# Reading a nanobody interface with sigma-70 region 4

An arginine on a target helix sits within reach of both CDR2 and CDR3 of the starting nanobody. The target is a bacterial RNA polymerase sigma-70 region 4 domain-containing protein. All structures and outcomes here are computed predictions of the interface, not measurements.

Target: MDEKQFQLLMEELTKIRNLLILNASKVGATSPEISKTINVSDSRVRQILTATGGKKKKALPNNQEPGN

Starting nanobody: EVQLVESGGGLVQPGGSLRLSCAASGFIISLATIAWFRQAPGKEREGVSGIDNQIGTTYYADSVKGRFTISSDNAKNTVYLQMNSLRPEDTAVYYCARAHSEDDVDPLSDDKGYWGKGTLVTVSS

Predicted complex (target, then binder):
């Protein structure tokens, strides 16, 4: 793998990691929990969540509760 | 082996434009935070603009907002600072710097891990 291919791979892996951070947050993991899991500072996790749209627009509405 | 090499400085008239380049080697800029700082004679070094390439966020000091634009060319491993509407108070040595790691969440803090040697910008009539 040449240096350009390695750079492209690392870019894609980082996008995947950051998507997983966002998903973990949306299902209820706290920033400190994510920080401990991936060994990235709590401040950086919060910064990533803010940049990727940390507001949850699709939280479950009260009138759409999961089926019993 | 980490190096940052600034270029593009020079003498311009007020209202003019310059584009500074920061060529990086020894690391991948697309995963790094890179920032421009400047130091005018007799003044403390101050943050000018930064780019968090990993998340695509850009930062600007209030004094340069709307006039300066930071960008990256990841294929060339180079960061640019486009400086428009230059003023005499923009006269300074401009430095390119890289954050210690992604845990450095303040791009314009002068606590950086690596620094270039600087390029002089003079804005004078």
């Amino acid at each position: 793998m040449d240096e350009k291919q390695f750079q492209l791979l690392m870019e894609e892996l980082t996008k995947i990691r950051n998507l997983l951070i966002l998903n973990a947050s949306k299902v209820g993991a706290t920033s400190p929990e994510i920080s401990k899991t991936i060994n990235v500072s709590d401040s950086r996790v919060r910064q990533i969540l803010t940049a990727t749209g940390g507001k949850k627009k699709k939280a479950l509405p009260n009138n759409q509760e999961p089926g019993n | 082996e980490v190096q940052l090499v600034e270029s593009g400085g020079g003498l311009v008239q007020p209202g003019g434009s310059l584009r500074l380049s920061c060529a990086a080697s020894g690391f991948i800029i697309s995963l790094a935070t890179i920032a421009w700082f400047r130091q005018a004679p007799g003044k403390e070094r101050e943050g000018v603009s930064g780019i968090d390439n990993q998340i695509g966020t850009t930062y600007y000091a209030d004094s340069v907002k709307g006039r300066f634009t930071i960008s990256s060319d990841n294929a060339k491993n180079t960061v640019y600072l486009q400086m428009n509407s230059l003023r005499p108070e923009d006269t300074a040595v401009y430095y390119c710097a890289r954050a210690h790691s992604e845990d450095d969440v303040d791009p314009l803090s002068d606590d950086k891990g690596y620094w270039g040697k600087g390029t002089l910008v003079t804005v004078s009539s």

That arginine is target R44. Numbering runs sequentially along each chain, not by an antibody scheme, and residues not marked as the target's belong to the nanobody. The starting sequence is the current lead until a design outperforms it.

## Design 1

Problem: What happens with Q to I at position 54 and I to L at position 55, both in CDR2?

Solution: The pair is predicted to be tolerated, and the current lead stays. I54 still touches target T14 but loses glutamine's hydrogen bonds to target R17, N18 and R44. L55 extends its contact beyond target A51 to R44, Q47 and I48, which may compensate.

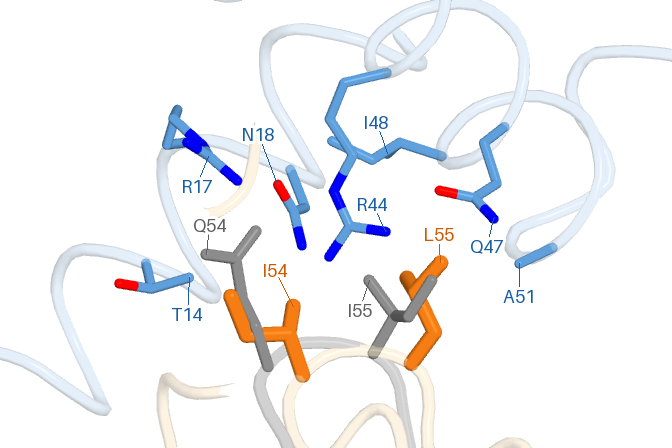
Q to I at 54 and I to L at 55, with old side chains gray, new ones orange, and target residues including T14, R44 and A51 blue. In every panel, a dashed line is a polar contact in that particular model; only those that persist from model to model count as bonds in the text.

## Design 2

Problem: How do S to T at position 30 (CDR1) and D to H at position 103 (CDR3) fare?

Solution: The design comes out far behind in the prediction, with no reliable binding geometry. S30 had hydrogen-bonded to target E11, and D103 to target S41, including its backbone. Threonine keeps a hydroxyl, so losing the compact carboxylate is the likelier cause.

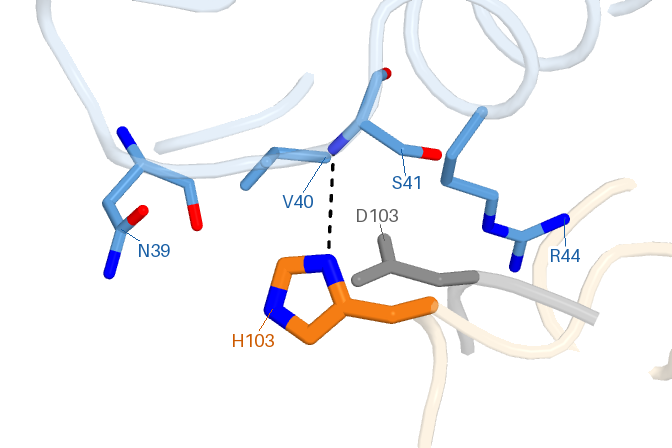
D to H at 103, near target S41 and R44.

## Design 3

Problem: What follows from L to I at position 31 (CDR1) and D to L at position 52 (CDR2)?

Solution: The modelled interface deteriorates sharply, leaving the nanobody's placement uncertain. L31 had rested against target M10, E11 and T14, while D52 formed a salt bridge with target R44. Leucine cannot pair with that charge, though the altered branching at 31 may also matter.

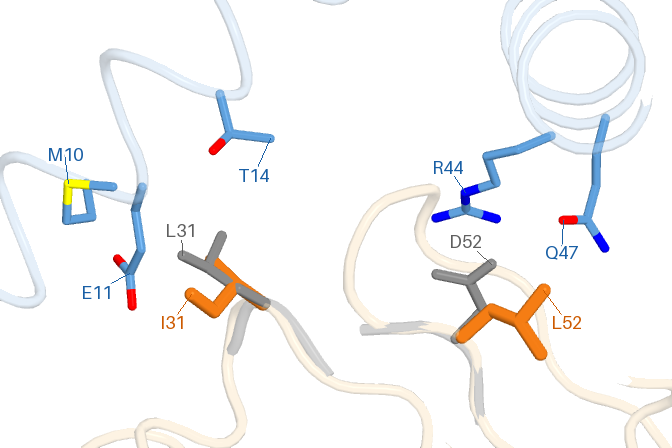
L to I at 31 and D to L at 52, overlaid on the earlier pose near target M10 and R44.

## Design 4

Problem: Consider I to W at position 28 (CDR1), with E to W at position 102 and V to L at position 105 (CDR3). What results?

Solution: The calculation disfavors them and finds no dependable arrangement. I28 had touched target F6 and Q7, E102 had salt bridges to target R17 and R44, and V105 lay along target S43, R44 and Q47. Lost charge or added bulk could be responsible.

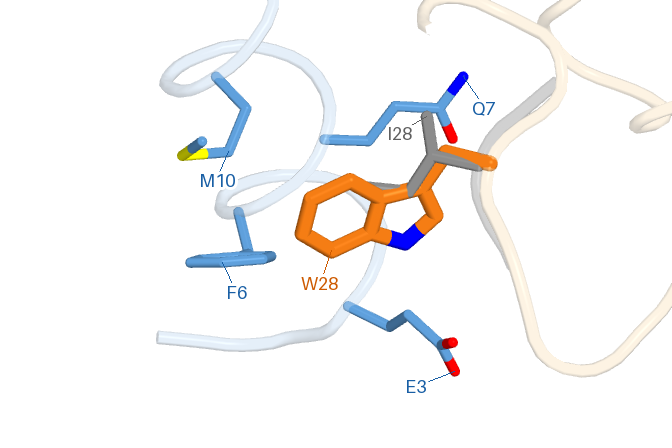
I to W at 28, overlaid on the earlier pose near target F6 and Q7.

## Design 5

Problem: How does CDR3 respond to E to D at position 102 and D to F at position 103?

Solution: The modelled interaction gets much weaker, and the docking is unresolved. Aspartate keeps the charge at 102 but may be too short to span target R17 and R44. Phenylalanine cannot replace the side-chain hydrogen bonding to target S41.

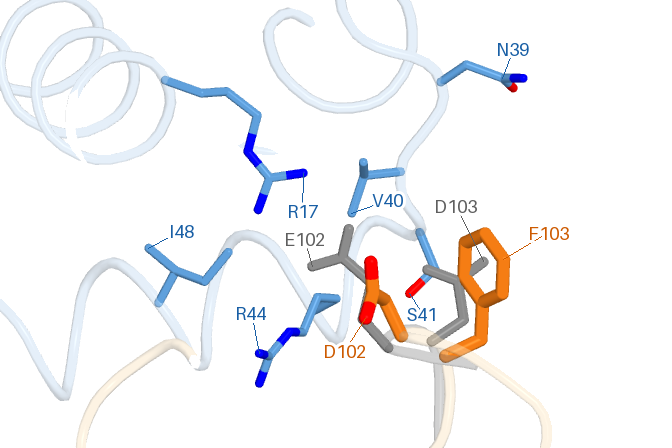
E to D at 102 and D to F at 103, overlaid on the earlier pose near target R17, S41 and R44.

## Design 6

Problem: What about L to T at position 31 and D to S at position 103?

Solution: These edits are predicted to be very damaging, and no trustworthy complex emerges. Threonine, like isoleucine, branches near the backbone and may fit poorly against target M10. Serine is polar but lacks aspartate's reach and charge beside target S41.

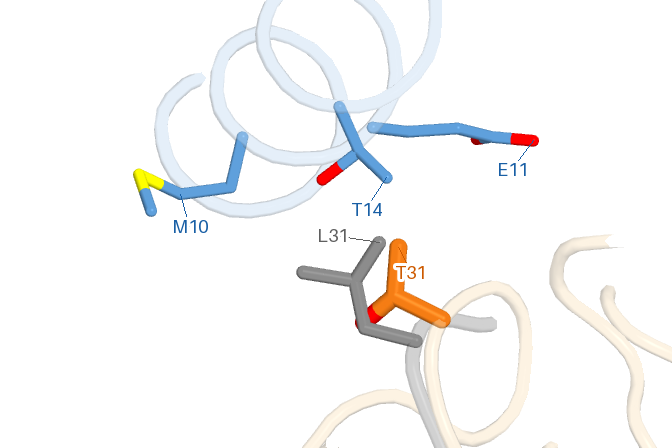
L to T at 31, near target M10, E11 and T14.

## Design 7

Problem: What is the effect of I to F at position 28 and G to S at position 56 (CDR2)?

Solution: The modelled interface improves, and this becomes the current lead. F28 keeps target F6 and Q7 and also reaches E3, while S56 makes no lasting contact. The flat ring plausibly covers more of this helix, although its effect is not isolated. Meanwhile, L31 lets go of target T14, and Q54 drops a hydrogen bond to target N18.

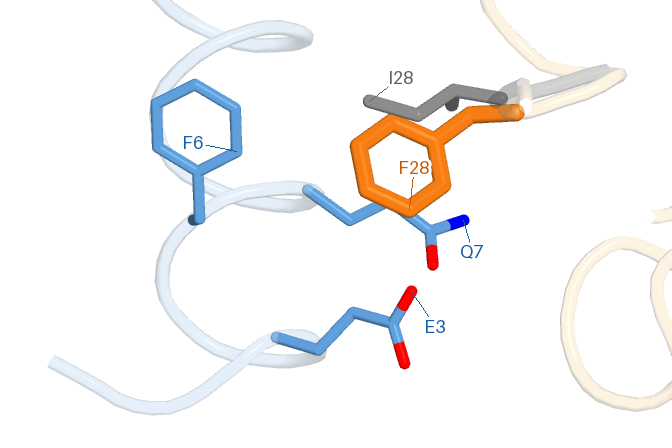
I to F at 28 near target E3, F6 and Q7, with the old binder overlaid on the new pose.

## Design 8

Problem: How do S to I at position 30, T to S at position 58 (CDR2) and E to D at position 102 perform?

Solution: The calculation strongly disfavors them and cannot place the nanobody with confidence. Isoleucine lacks the hydroxyl with which S30 now bonds to target Q7 and E11, and the acid at 102 is again shortened. Either could hurt; T58 had no stable contact to lose.

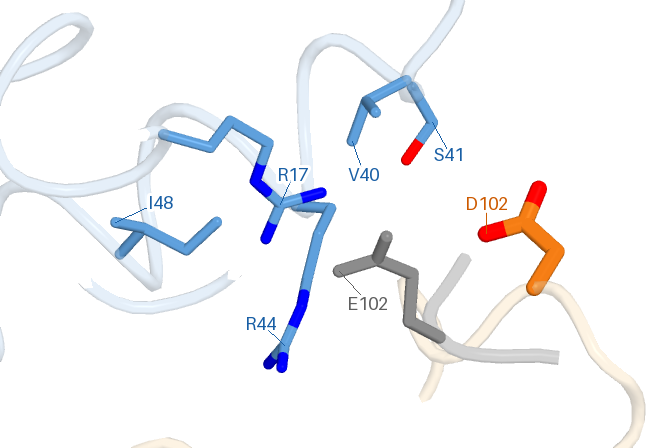
E to D at 102, overlaid on the earlier pose near target R17 and R44.

## Design 9

Problem: What comes of F to V at position 28 and D to E at position 52?

Solution: The design falls far behind in the prediction, with its orientation in doubt. Valine offers less surface to target E3, F6 and Q7. Glutamate retains the charge facing target R44, but its extra length may misalign the salt bridge.

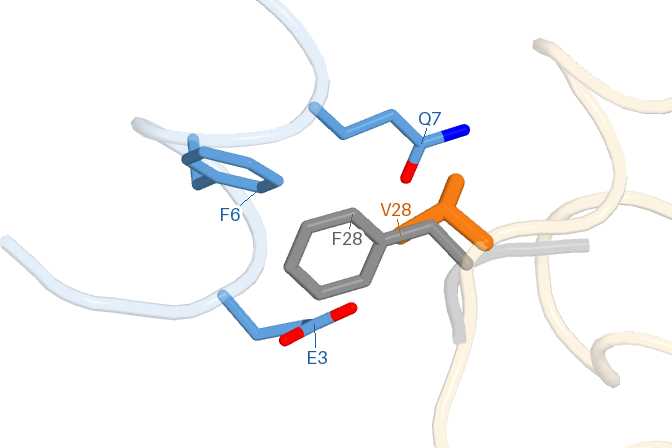
F to V at 28, near target E3, F6 and Q7.

## Design 10

Problem: How does I to V at both positions 29 and 34, in CDR1, turn out?

Solution: The pair is predicted to be advantageous and joins the current lead. Neither position steadily touches the target before or after, but framework N74 gains a backbone-mediated hydrogen bond with target Q7. Smaller side chains may let the loop settle differently; direct contacts offer no explanation.

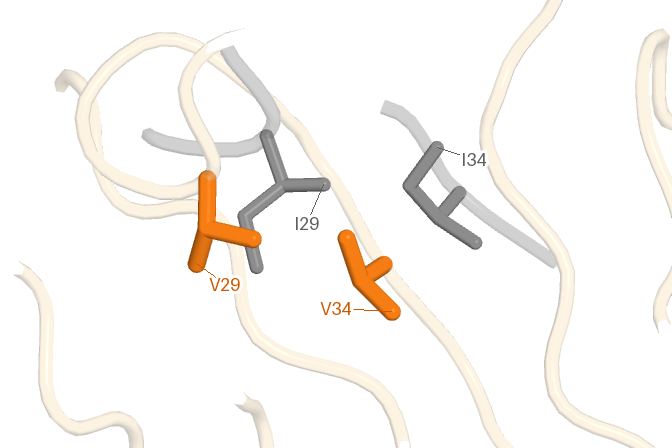
I to V at 29 and 34, with no target residue close enough to draw.

## Design 11

Problem: What happens with T to V at position 57 (CDR2), P to V at position 107 and D to L at position 110 (CDR3)?

Solution: The modelled interface deteriorates greatly. T57 had only grazed target A51 and P66, V57 grazes just A51, and the other positions stay off the interface. Yet the nanobody moves, and E102 loses close contact with target V40 and R44, including a backbone hydrogen bond. The original residues may support the shape of CDR3.

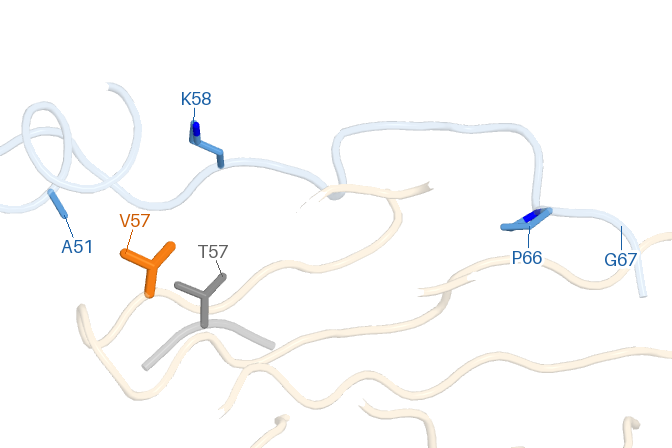
T to V at 57, near target A51 and P66.

## Design 12

Problem: How do S to T at position 30 and E to L at position 102 fare?

Solution: The modelled interaction becomes far weaker. T30 preserves serine's contacts, whereas L102 disengages from the target, pointing to the missing glutamate. D103 takes over the salt bridges to target R17 and R44 but gives up its hydrogen bonds to target S41. N74 also loses its bond to target Q7.

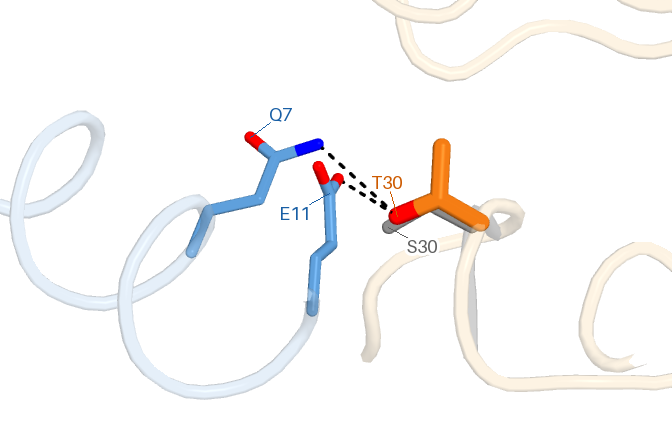
S to T at 30, near target Q7 and E11.

## Design 13

Problem: What follows from Q to A at position 54 and V to W at position 105?

Solution: The calculation heavily disfavors this pair. A54 keeps a backbone-mediated bond with target N18 but loses target T14, R17 and R44. W105 touches only target Q47, suggesting it is too bulky for valine's place. E102 also leaves target V40, and D103 loses a bond to target S41.

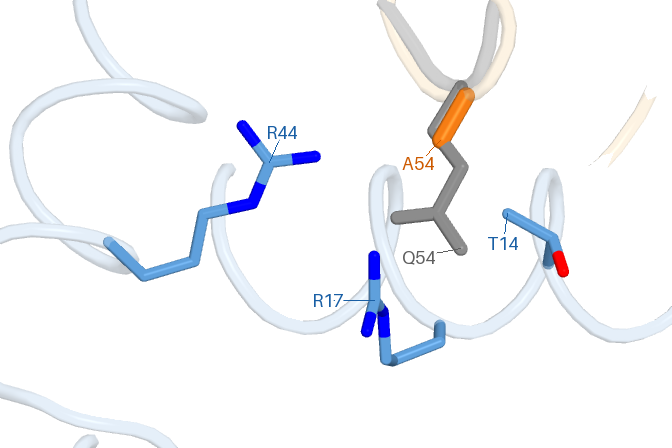
Q to A at 54, near target T14, R17 and R44.

## Design 14

Problem: What results from E to T at position 102 and V to I at position 105?

Solution: The design comes out behind in the prediction. I105 reproduces valine's contacts, while T102 retains only the backbone hydrogen bond with target R44, so the lost salt bridges probably explain the decline. N74's bond to target Q7 and D103's packing against target S41 also disappear.

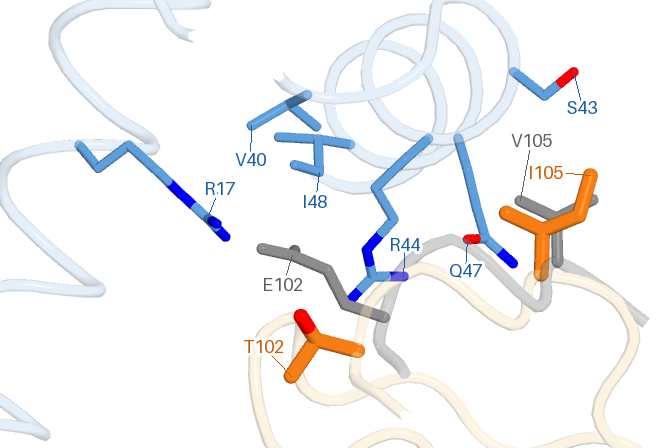
E to T at 102 and V to I at 105, near target R17, R44 and Q47.

## Design 15

Problem: What about F to K at position 28 and D to H at position 52?

Solution: They are predicted to be severely damaging, and the binding mode becomes uncertain. Lysine removes the ring beside target F6, and histidine removes a negative partner for target R44. Their effects cannot be separated.

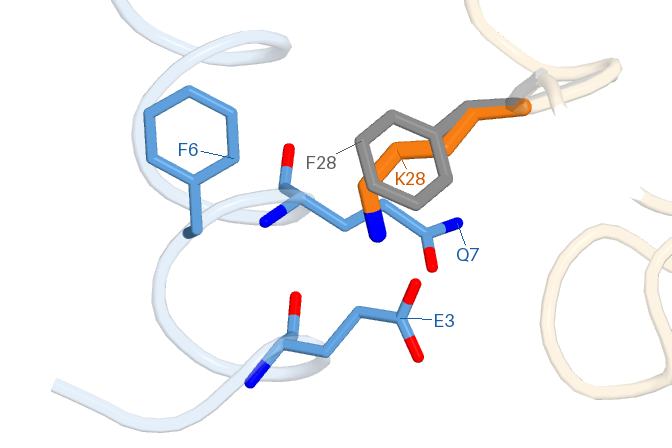
F to K at 28, overlaid on the earlier pose near target E3, F6 and Q7.

## Design 16

Problem: How do N to G at position 53 (CDR2), A to W at position 99 and H to R at position 100 (CDR3) perform?

Solution: The modelled interface deteriorates badly. None of these positions holds the target before or after, but the nanobody is repositioned. E102 loses target V40 and its salt bridge to R17, and N74 loses its bond to target Q7. Glycine's flexibility or tryptophan's bulk may distort the loops.

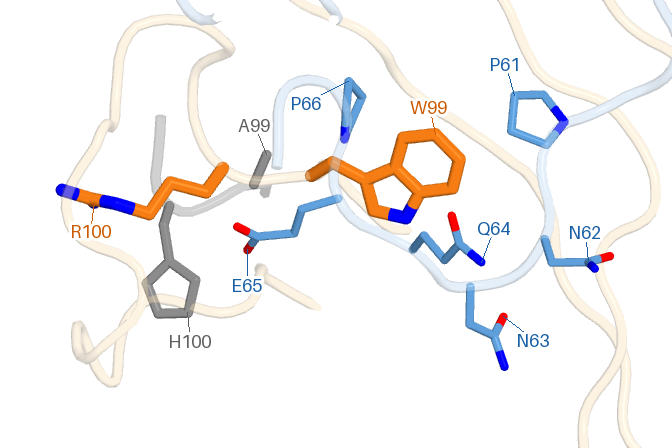
A to W at 99 and H to R at 100, with target residues P61 through P66.

## Design 17

Problem: What is the effect of L to Q at position 31, Y to I at position 59 (CDR2) and H to R at position 100?

Solution: The calculation favors this design, which becomes the current lead. Q31 stays against target M10 and trades contact with E11 for a hydrogen bond to T14. I59 forfeits tyrosine's bond to target Q47, S30 loses its bond to target Q7, and R100 makes no steady contact. Glutamine's slender stem and polar tip plausibly suit this mixed surface, though credit is shared. R100 alone seems unlikely to explain design 16.

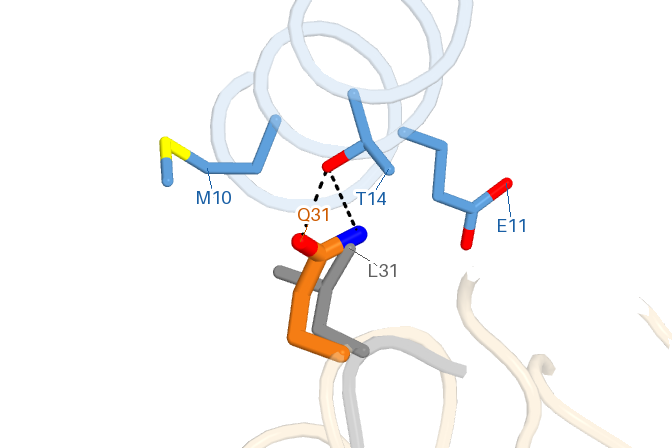
L to Q at 31, near target M10, E11 and T14.

## What this target wants

Design 17 is the best overall, far ahead of the start in the prediction, with a confidently modelled interface. It carries F28, V29, Q31, V34, S56, I59 and R100.

Final nanobody: EVQLVESGGGLVQPGGSLRLSCAASGFFVSQATVAWFRQAPGKEREGVSGIDNQISTTIYADSVKGRFTISSDNAKNTVYLQMNSLRPEDTAVYYCARARSEDDVDPLSDDKGYWGKGTLVTVSS

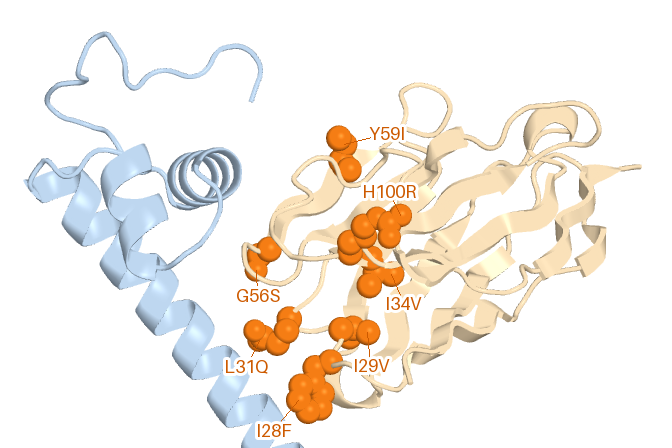
The final complex, with the target pale blue, the nanobody pale orange and side chains that differ from the start as orange spheres.

The predictions favor acids of particular lengths around target R44: aspartate at 52, and glutamate at 102, which also reaches target R17. They favor aspartate at 103 for target S41 and a compact hydrophobic residue at 105 beside target Q47. Q54 and I55 cover the neighboring surface, where an isoleucine and leucine pair is also tolerated.

Along the target's first helix, the calculation favors phenylalanine at 28 against target F6, a small hydroxyl at 30 for target E11, and glutamine at 31 for target M10 and T14.

Since every design combines edits, these preferences are inferences. The predictions argue against neutralizing or resizing the acids, placing tryptophan at 105, or branching near the backbone at 31. They also caution against drastic edits at loop positions that may hold the contacting residues in place.